Interviewer: What is the target, and where does the binder sit?

Designer: It is an acyl dehydratase from Actinomycetes. The site is an exposed strand edge with neighbouring loops and helices, where a 65-residue minibinder is modelled to rest its third strand and its helix. Every structure and every effect on binding described here is computed, not measured.

Interviewer: The target sequence is: MSTLDEVYQRVRAQVGTSRHDDLGRVSARDFQRFAVAAGETDPVYFDDASARAAGLPGAVAPPLFPTSVLGWDAGPPQDALRPDGTTDDEMAGLPLAGLRMMGAGQDIDFHAPVRDGTHIVRETSIEDVALKEGRSGPFLVVTLLRAYRDASGAPLATSRENLIARPEAEL

The starting binder is: MKYELSVYYLSRDPDTGESEWKTISEIVDDPIEVLYVGLDRLSSRLIDKTGEPVGEVKSIRLHLL

A model of the two together, with the target as the first chain:
């Protein structure tokens, strides 16, 4: 049984399990600073009157604000990073040691805007894992599902990310 | 490696108030750019190319080609 097959079996056993992260209460100051950094210029992100003229209840966060909150923490010590600069937490605790990771795509659906005072909870789960055979040998495709909701459980955004995991070295 | 970045969004005409759902897409040909520049900056840059007021963004898709 290859190392990749062992990883596949461990990840497969975790399909359907999830974890919850409390991302905290959002302020307009926070999402407006994000908007500036992202190069957003639309007044609906900055000005309540403009947002209301556009049919919104007031200034709203840019759509990608919730999916970008991962970068707000100080970050782990350097020795806790993987060779590709990621941490195990960024990979949803996946047991991917010894594998090289690559993003293969992401779909994000937006369900409702984030407003000043919105409390965001994120649920991360492994939706699927597949062991595939390619021309350069076997690899895994892991699908991560991240559901962003407010405190009442109302959906804000849903992200599906496909990751490819390949062996770093030949045996 | 090449990816297709697509943004599905509501385009509003500020003069008439009429709205239309539109898609704008571009090819991103460097996986390092996707990883380090970030999906938010790439999507905003793509939207800015429309030159029009953009209302609601419904979905963003990044698709390996």
């Amino acid at each position: 049984m290859s190392t990749l097959d062992e990883v596949y079996q461990r990840v497969r056993a975790q399909v359907g399990t999830s974890r919850h992260d409390d991302l905290g209460r959002v302020s307009a100051r926070d999402f407006q600073r994000f908007a500036v950094a992202a190069g957003e210029t639309d007044p609906v992100y900055f000005d309540d009157a403009s947002a209301r003229a556009a049919g919104l209840p007031g200034a709203v966060a840019p759509p990608l604000f919730p999916t970008s909150v991962l970068g707000w923490d100080a970050g782990p010590p350097q020795d806790a990073l993987r060779p590709d600069g990621t941490t195990d937490d960024e990979m949803a605790g996946l047991p991917l040691a010894g594998l090289r990771m690559m993003g293969a795509g992401q779909d994000i659906d937006f369900h409702a805007p984030v407003r000043d005072g919105t409390h965001i909870v994120r649920e991360t789960s492994i939706e699927d894992v597949a062991l595939k055979e390619g021309r350069s040998g076997p690899f895994l495709v892991v699908t991560l599902l991240r559901a962003y909701r407010d405190a009442s459980g109302a959906p804000l955004a849903t992200s599906r990310e496909n990751l490819i995991a390949r062996p770093e070295a030949e045996l | 490696m090449k990816y297709e970045l697509s943004v599905y969004y509501l385009s509003r005409d500020p003069d008439t108030g009429e709205s239309e759902w539109k898609t704008i897409s571009e090819i991103v040909d460097d996986p390092i750019e996707v990883l380090y520049v970030g999906l938010d900056r790439l999507s905003s840059r793509l939207i800015d190319k429309t030159g029009e007021p953009v209302g609601e963004v419904k979905s963003i898709r990044l698709h390996l080609l």

Each mutant is compared with the parent, the best design so far. What about R12W with S44T?

Designer: Binder R12, in the first strand, has no stable contact, while S44, in the helix, hydrogen-bonds to target E40. The pair is predicted to be harmful. No reliable pose emerges, so disruption of that bond is only a possibility.

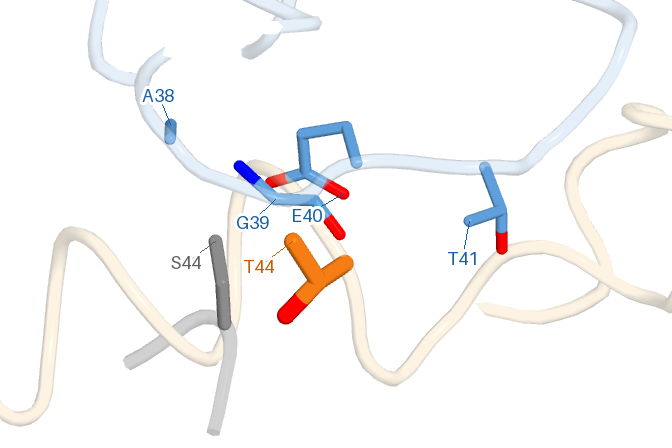
S44T near target E40 and T41, with the old side chain gray, the new one orange and target residues blue. Dashes in these pictures mark polar contacts in a single prediction; the text follows the consensus of the predictions, so the two can differ.

Interviewer: And Y3R, D40V and V54H?

Designer: Binder Y3, in the first strand, hydrogen-bonds to the backbone of target G103. The binder's helical D40 lies against target F34 and L64, and its loop residue V54 grazes target D42. This set is predicted to be harmful, and with the binder's placement uncertain, no one replacement can be blamed.

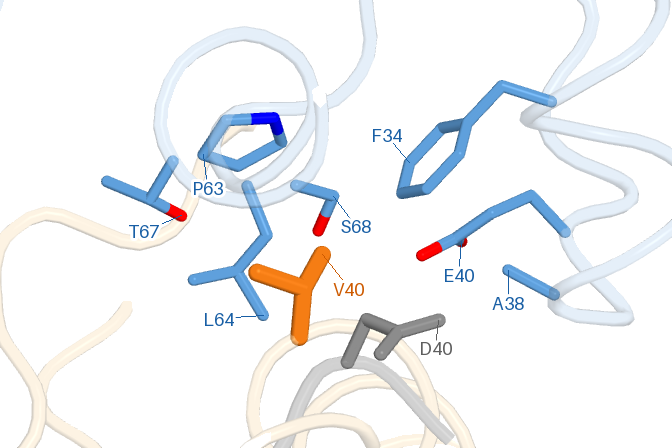
D40V beside target F34 and L64.

Interviewer: What about I60F and L64S, in the third strand?

Designer: Binder I60 touches target L64 and F110 and pairs backbones with I108; the binder's own L64 meets target A104. Together they are predicted to be harmful. The model cannot place this mutant reliably, perhaps because phenylalanine crowds the strand pairing.

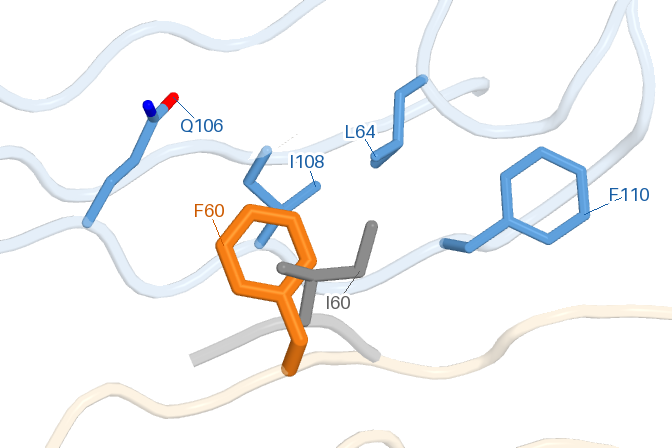
I60F among target L64, I108 and F110.

Interviewer: How do D40E, R41F and I60P fare?

Designer: Binder D40 and I60 have the contacts just described, and R41, in the helix, hydrogen-bonds to the backbone of target A37. The combination is predicted to be harmful, with no dependable pose. Proline lacks the amide hydrogen used in strand pairing, which may contribute.

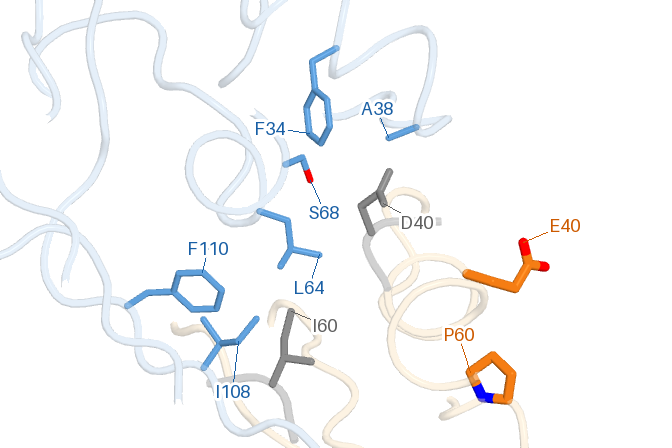
D40E and I60P with target F34, L64 and I108.

Interviewer: And Y3F, L35N and D40I?

Designer: Binder Y3 bonds to target G103, binder D40 meets target F34 and L64, and the binder's loop residue L35 has no lasting contact. These replacements are predicted to be helpful, and this mutant becomes the parent. The pose shifts: binder I40 touches target F34, A38, E40 and L64, binder F3 brushes target G103 to G105, and binder N35 stays free. Removing a carboxylate from a greasy patch beside an acidic residue plausibly helps, though that replacement is not isolated.

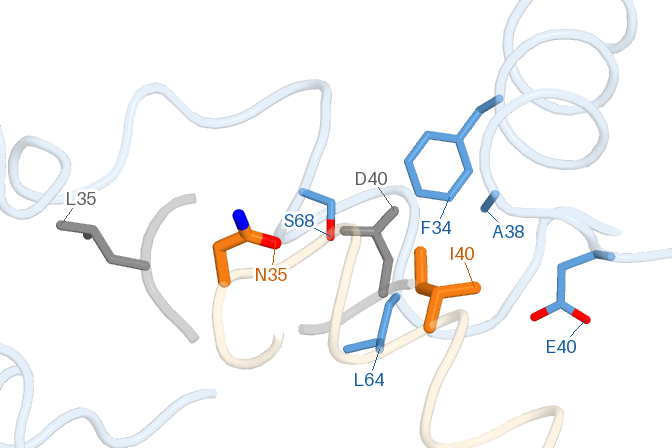
D40I and L35N with target F34, A38, E40 and L64.

Interviewer: What comes of Y36F, L62Q and L64M?

Designer: Binder Y36, in the helix, rests on target S68. In the binder's third strand, L62 pairs backbones with target Q106, and L64 touches target A104. The set is predicted to be harmless but no gain, so the parent stays. Binder F36 and Q62 keep those contacts, while M64 skims target A104 and I164. The tyrosine hydroxyl seems dispensable, and backbone pairing need not require leucine.

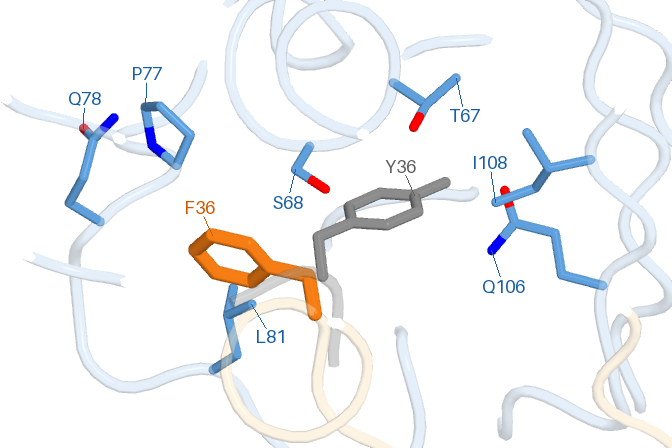
Y36F near target T67 and S68.

Interviewer: And V37H, R41V and L62G?

Designer: Binder V37, in the helix, has no regular partner, R41 bonded to target A37 in the starting model, and L62 pairs with target Q106. These are predicted to be very harmful, leaving the pose unresolved. Flexible glycine might loosen the pairing strand.

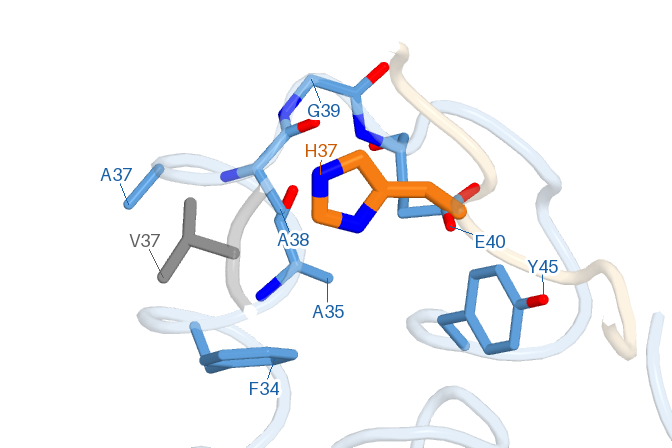
V37H near target F34, A37 and A38.

Interviewer: What does S59D do alone?

Designer: Binder S59, in the third strand, sits against target D109. The replacement is predicted to be very harmful. There is no trustworthy pose, but repulsion is a reasonable inference, since the new acid would lie near target D107 and D109.

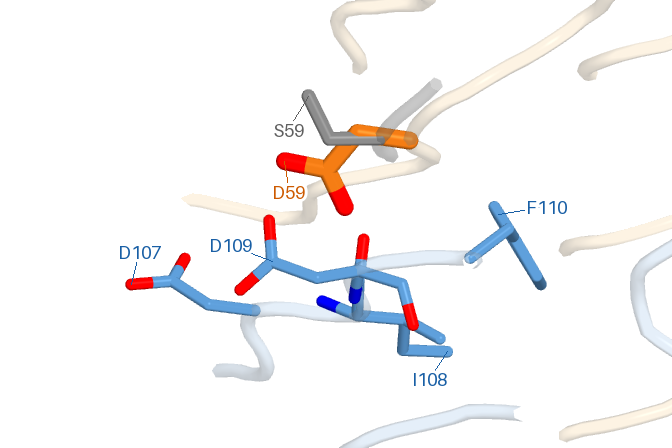
S59D beside target D107 and D109.

Interviewer: How about Y36W with L39M, both in the helix?

Designer: Binder Y36 contacts target S68, and binder L39 grazes target L64 and Q106. The pair is predicted to be harmless, about level with the parent, which is kept. Binder W36 reaches target T67 as well as S68, and binder M39 meets target I108. There seems to be room here, but filling it brings no evident gain.

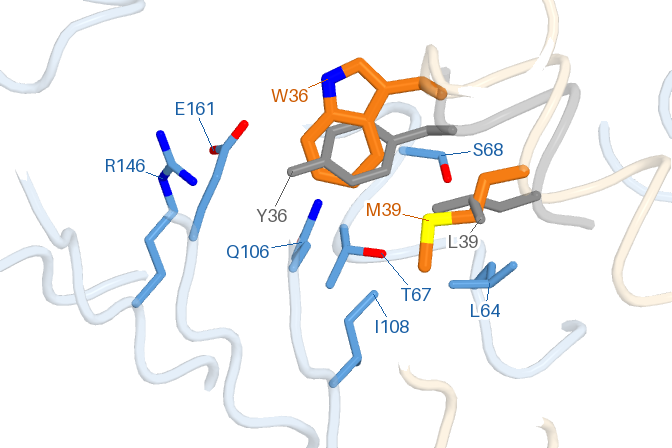
Y36W and L39M with target T67, S68 and I108.

Interviewer: And R61F with L62I?

Designer: Binder R61, in the third strand, lies on target D107, forms salt bridges with D107 and D109, and hydrogen-bonds to the I108 backbone. Binder L62 pairs with target Q106. Replacing both is predicted to be harmful. The placement is uncertain, but phenylalanine could not supply arginine's charge pairing.

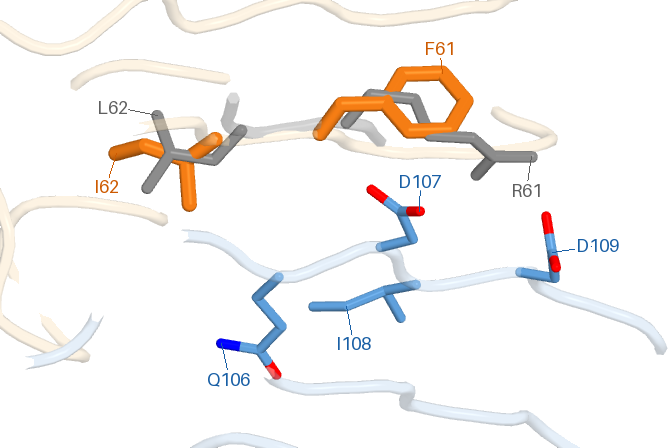
R61F and L62I along target Q106 to D109.

Interviewer: What about F3N, V37T and R61W?

Designer: Binder F3 brushes target G103 to G105, binder V37 is free, and binder R61 engages the two target aspartates. This trio is predicted to be very harmful and yields no credible pose. Lost salt bridges may be part of the cause.

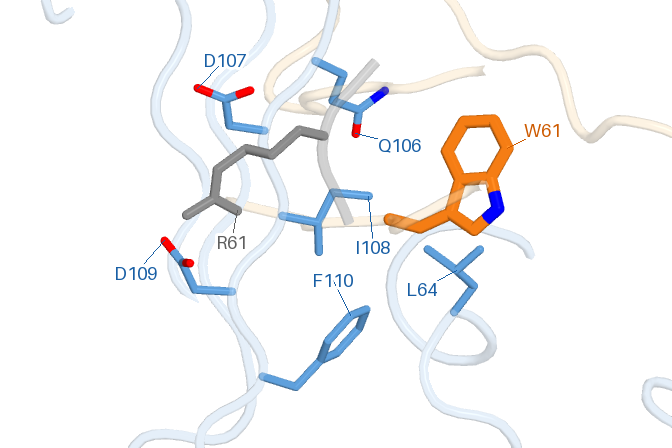
R61W near target D107, I108 and D109.

Interviewer: And R61Y by itself?

Designer: It replaces the same binder arginine that bridges target D107 and D109, and is predicted to be harmful. Although the new contacts are unclear, this isolates the position: a neutral ring, even with a hydroxyl, apparently suits this acidic patch less well.

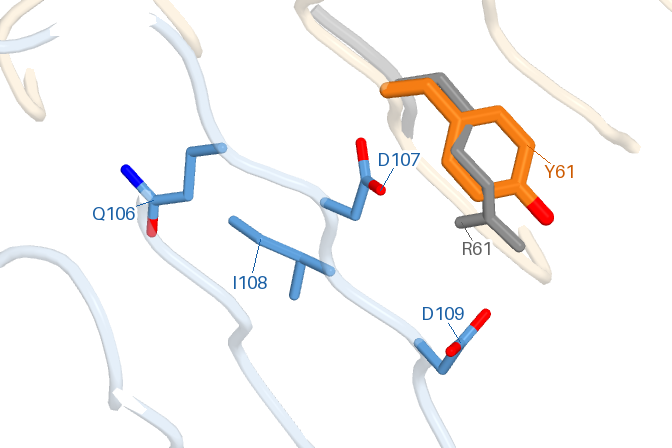
R61Y beside target D107 and D109.

Interviewer: How do R12N, I40V and I60Y fare?

Designer: Binder R12 now hydrogen-bonds to the backbone of target A54, binder I40 covers the patch around target F34, and binder I60 meets target L64 and F110. The set is predicted to be harmful, without a settled pose. A ring at binder position 60 may again fit poorly, though it never appears alone.

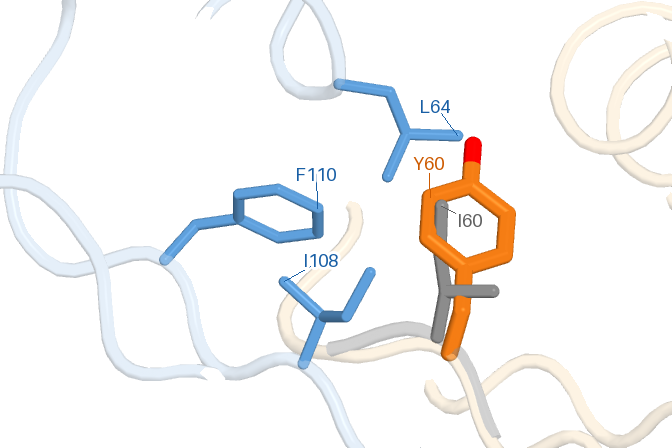
I60Y among target L64, I108 and F110.

Interviewer: And L39K with V57P?

Designer: Binder L39 lightly touches target L64 and Q106, while binder V57, in the third strand, nestles against target P63 and F110. The pair is predicted to be very harmful. No reliable complex results; either a charge in nonpolar surroundings or a proline in the strand could be responsible.

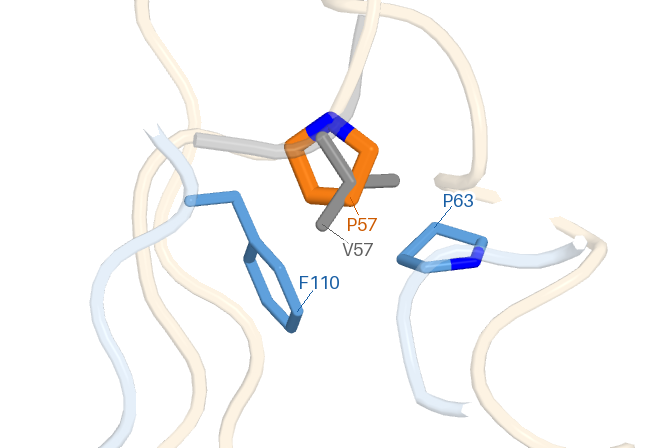
V57P beside target P63 and F110.

Interviewer: What about P31G with Y36I?

Designer: Binder P31 is in a loop with no stable contact, and Y36 rests on target S68. These replacements are predicted to be helpful, and both carry forward. Binder G31 remains free, I36 still meets target S68, and binder L64 loses its packing against target A104. The contacts do not explain the gain.

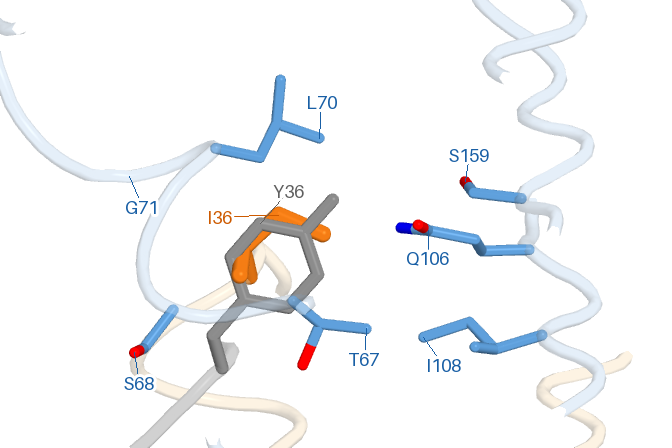
Y36I near target S68, L70 and I108.

Interviewer: And R61K with L64W?

Designer: Binder R61 touches target D107, bonds to the I108 backbone and forms a salt bridge with D109; binder L64 only skims target A104. This pair is predicted to be very harmful, and the pose is undetermined. Lysine keeps the charge, so arginine's forked hydrogen-bonding group may matter, or tryptophan may be too bulky.

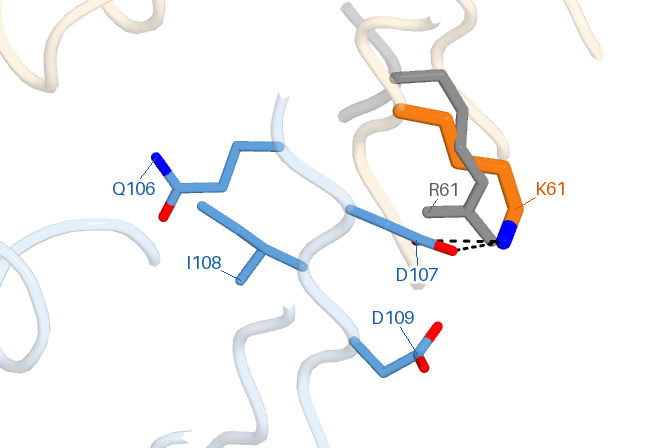
R61K near target D107, I108 and D109.

Interviewer: What does G55I do?

Designer: Binder G55, at the start of the third strand, has no persistent contact. The replacement is predicted to be helpful and joins the parent. Binder I55 just reaches target P63. Elsewhere, binder V34 gains target G103, binder V57 gains target L64, and binder R61 regains its salt bridge with target D107. Binder I40 and I60 lose packing on target F34 and L64, respectively. A branched side chain may steady the strand and reseat the interface.

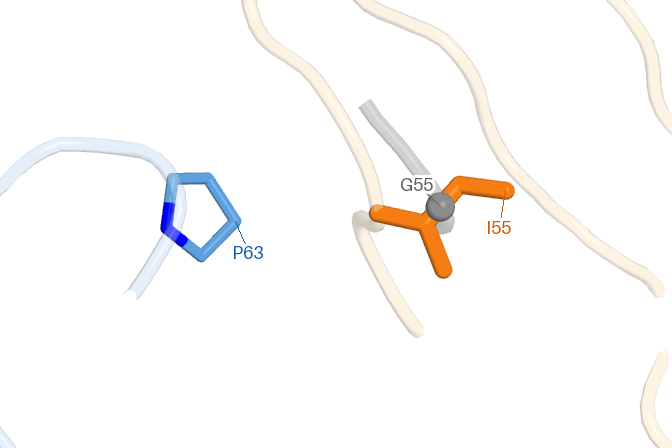
G55I beside target P63.

Interviewer: And V34S, S44K and P53N?

Designer: In the binder's loops, V34 rests on target G103 and P53 has no partner; binder S44 grazes target L64. The trio is predicted to be helpful and makes the new parent. Binder K44 forms a salt bridge with target E40, binder N53 hydrogen-bonds to target D42, and binder S34 brushes target G103 and E161. Binder R12 also gains a salt bridge with target D42 and binder L62 meets target G105, while binder R61 loses its bridge to target D107. Complementing the acidic loop probably helps, though no single replacement can take the credit.

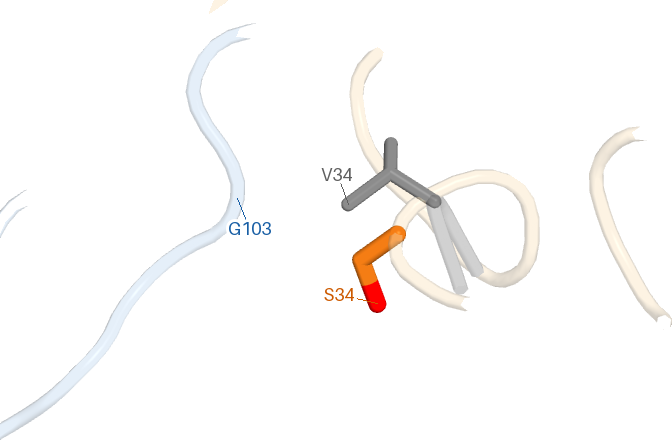
V34S beside target G103.

Interviewer: What about E20A with V37S?

Designer: Binder E20, in the second strand, has no stable contact, and V37 now leans on target L70. The pair is predicted to be harmless, with no advantage, so the parent stands. Neither new residue holds a contact, while binder N53 adds packing against target D42. The valine's contact seems expendable.

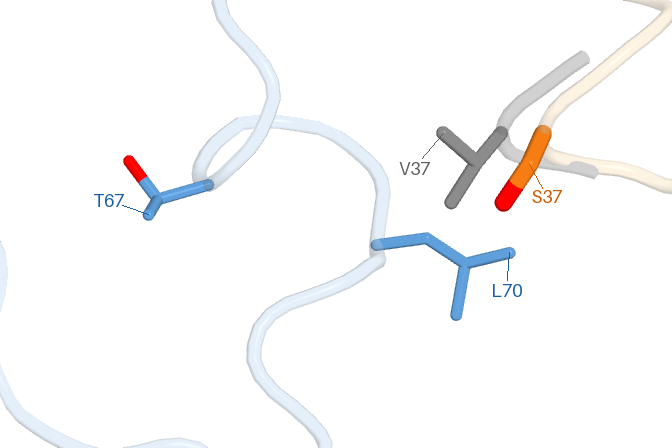
V37S near target T67 and L70.

Interviewer: Which design is best overall?

Designer: The current parent, predicted to be far better than the start, with a confidently modelled interface. It carries Y3F, P31G, V34S, L35N, Y36I, D40I, S44K, P53N and G55I.

Its sequence is: MKFELSVYYLSRDPDTGESEWKTISEIVDDGIESNIVGLIRLSKRLIDKTGENVIEVKSIRLHLL

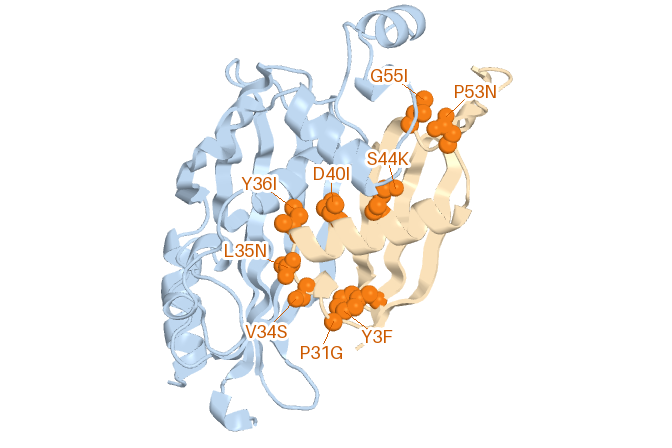
The final complex, with the target pale blue, the binder pale orange and side chains that differ from the start as orange spheres.

Interviewer: So what does this target want from a binder?

Designer: The predictions favor a strand whose positions 58, 60 and 62 pair backbones with target F110, I108 and Q106. Branched nonpolar side chains at binder 55, 57 and 60 suit the surface formed by target P63, L64, I108 and F110. Binder 61 favors arginine, facing target D107 and D109.

On the binder's helix, they favor nonpolar residues at 36, 39 and 40, covering target L70, I108 and L64. The target's acidic E40 and D42 are matched by positive or hydrogen-bonding groups at binder 44, 12 and 53. The evidence for these positions comes from combined replacements.

The clearest things to avoid are aspartate at binder 59 and an aromatic ring in place of arginine at 61. Less certainly, the predictions disfavor rings at binder 60 and new prolines or glycines in the pairing strand.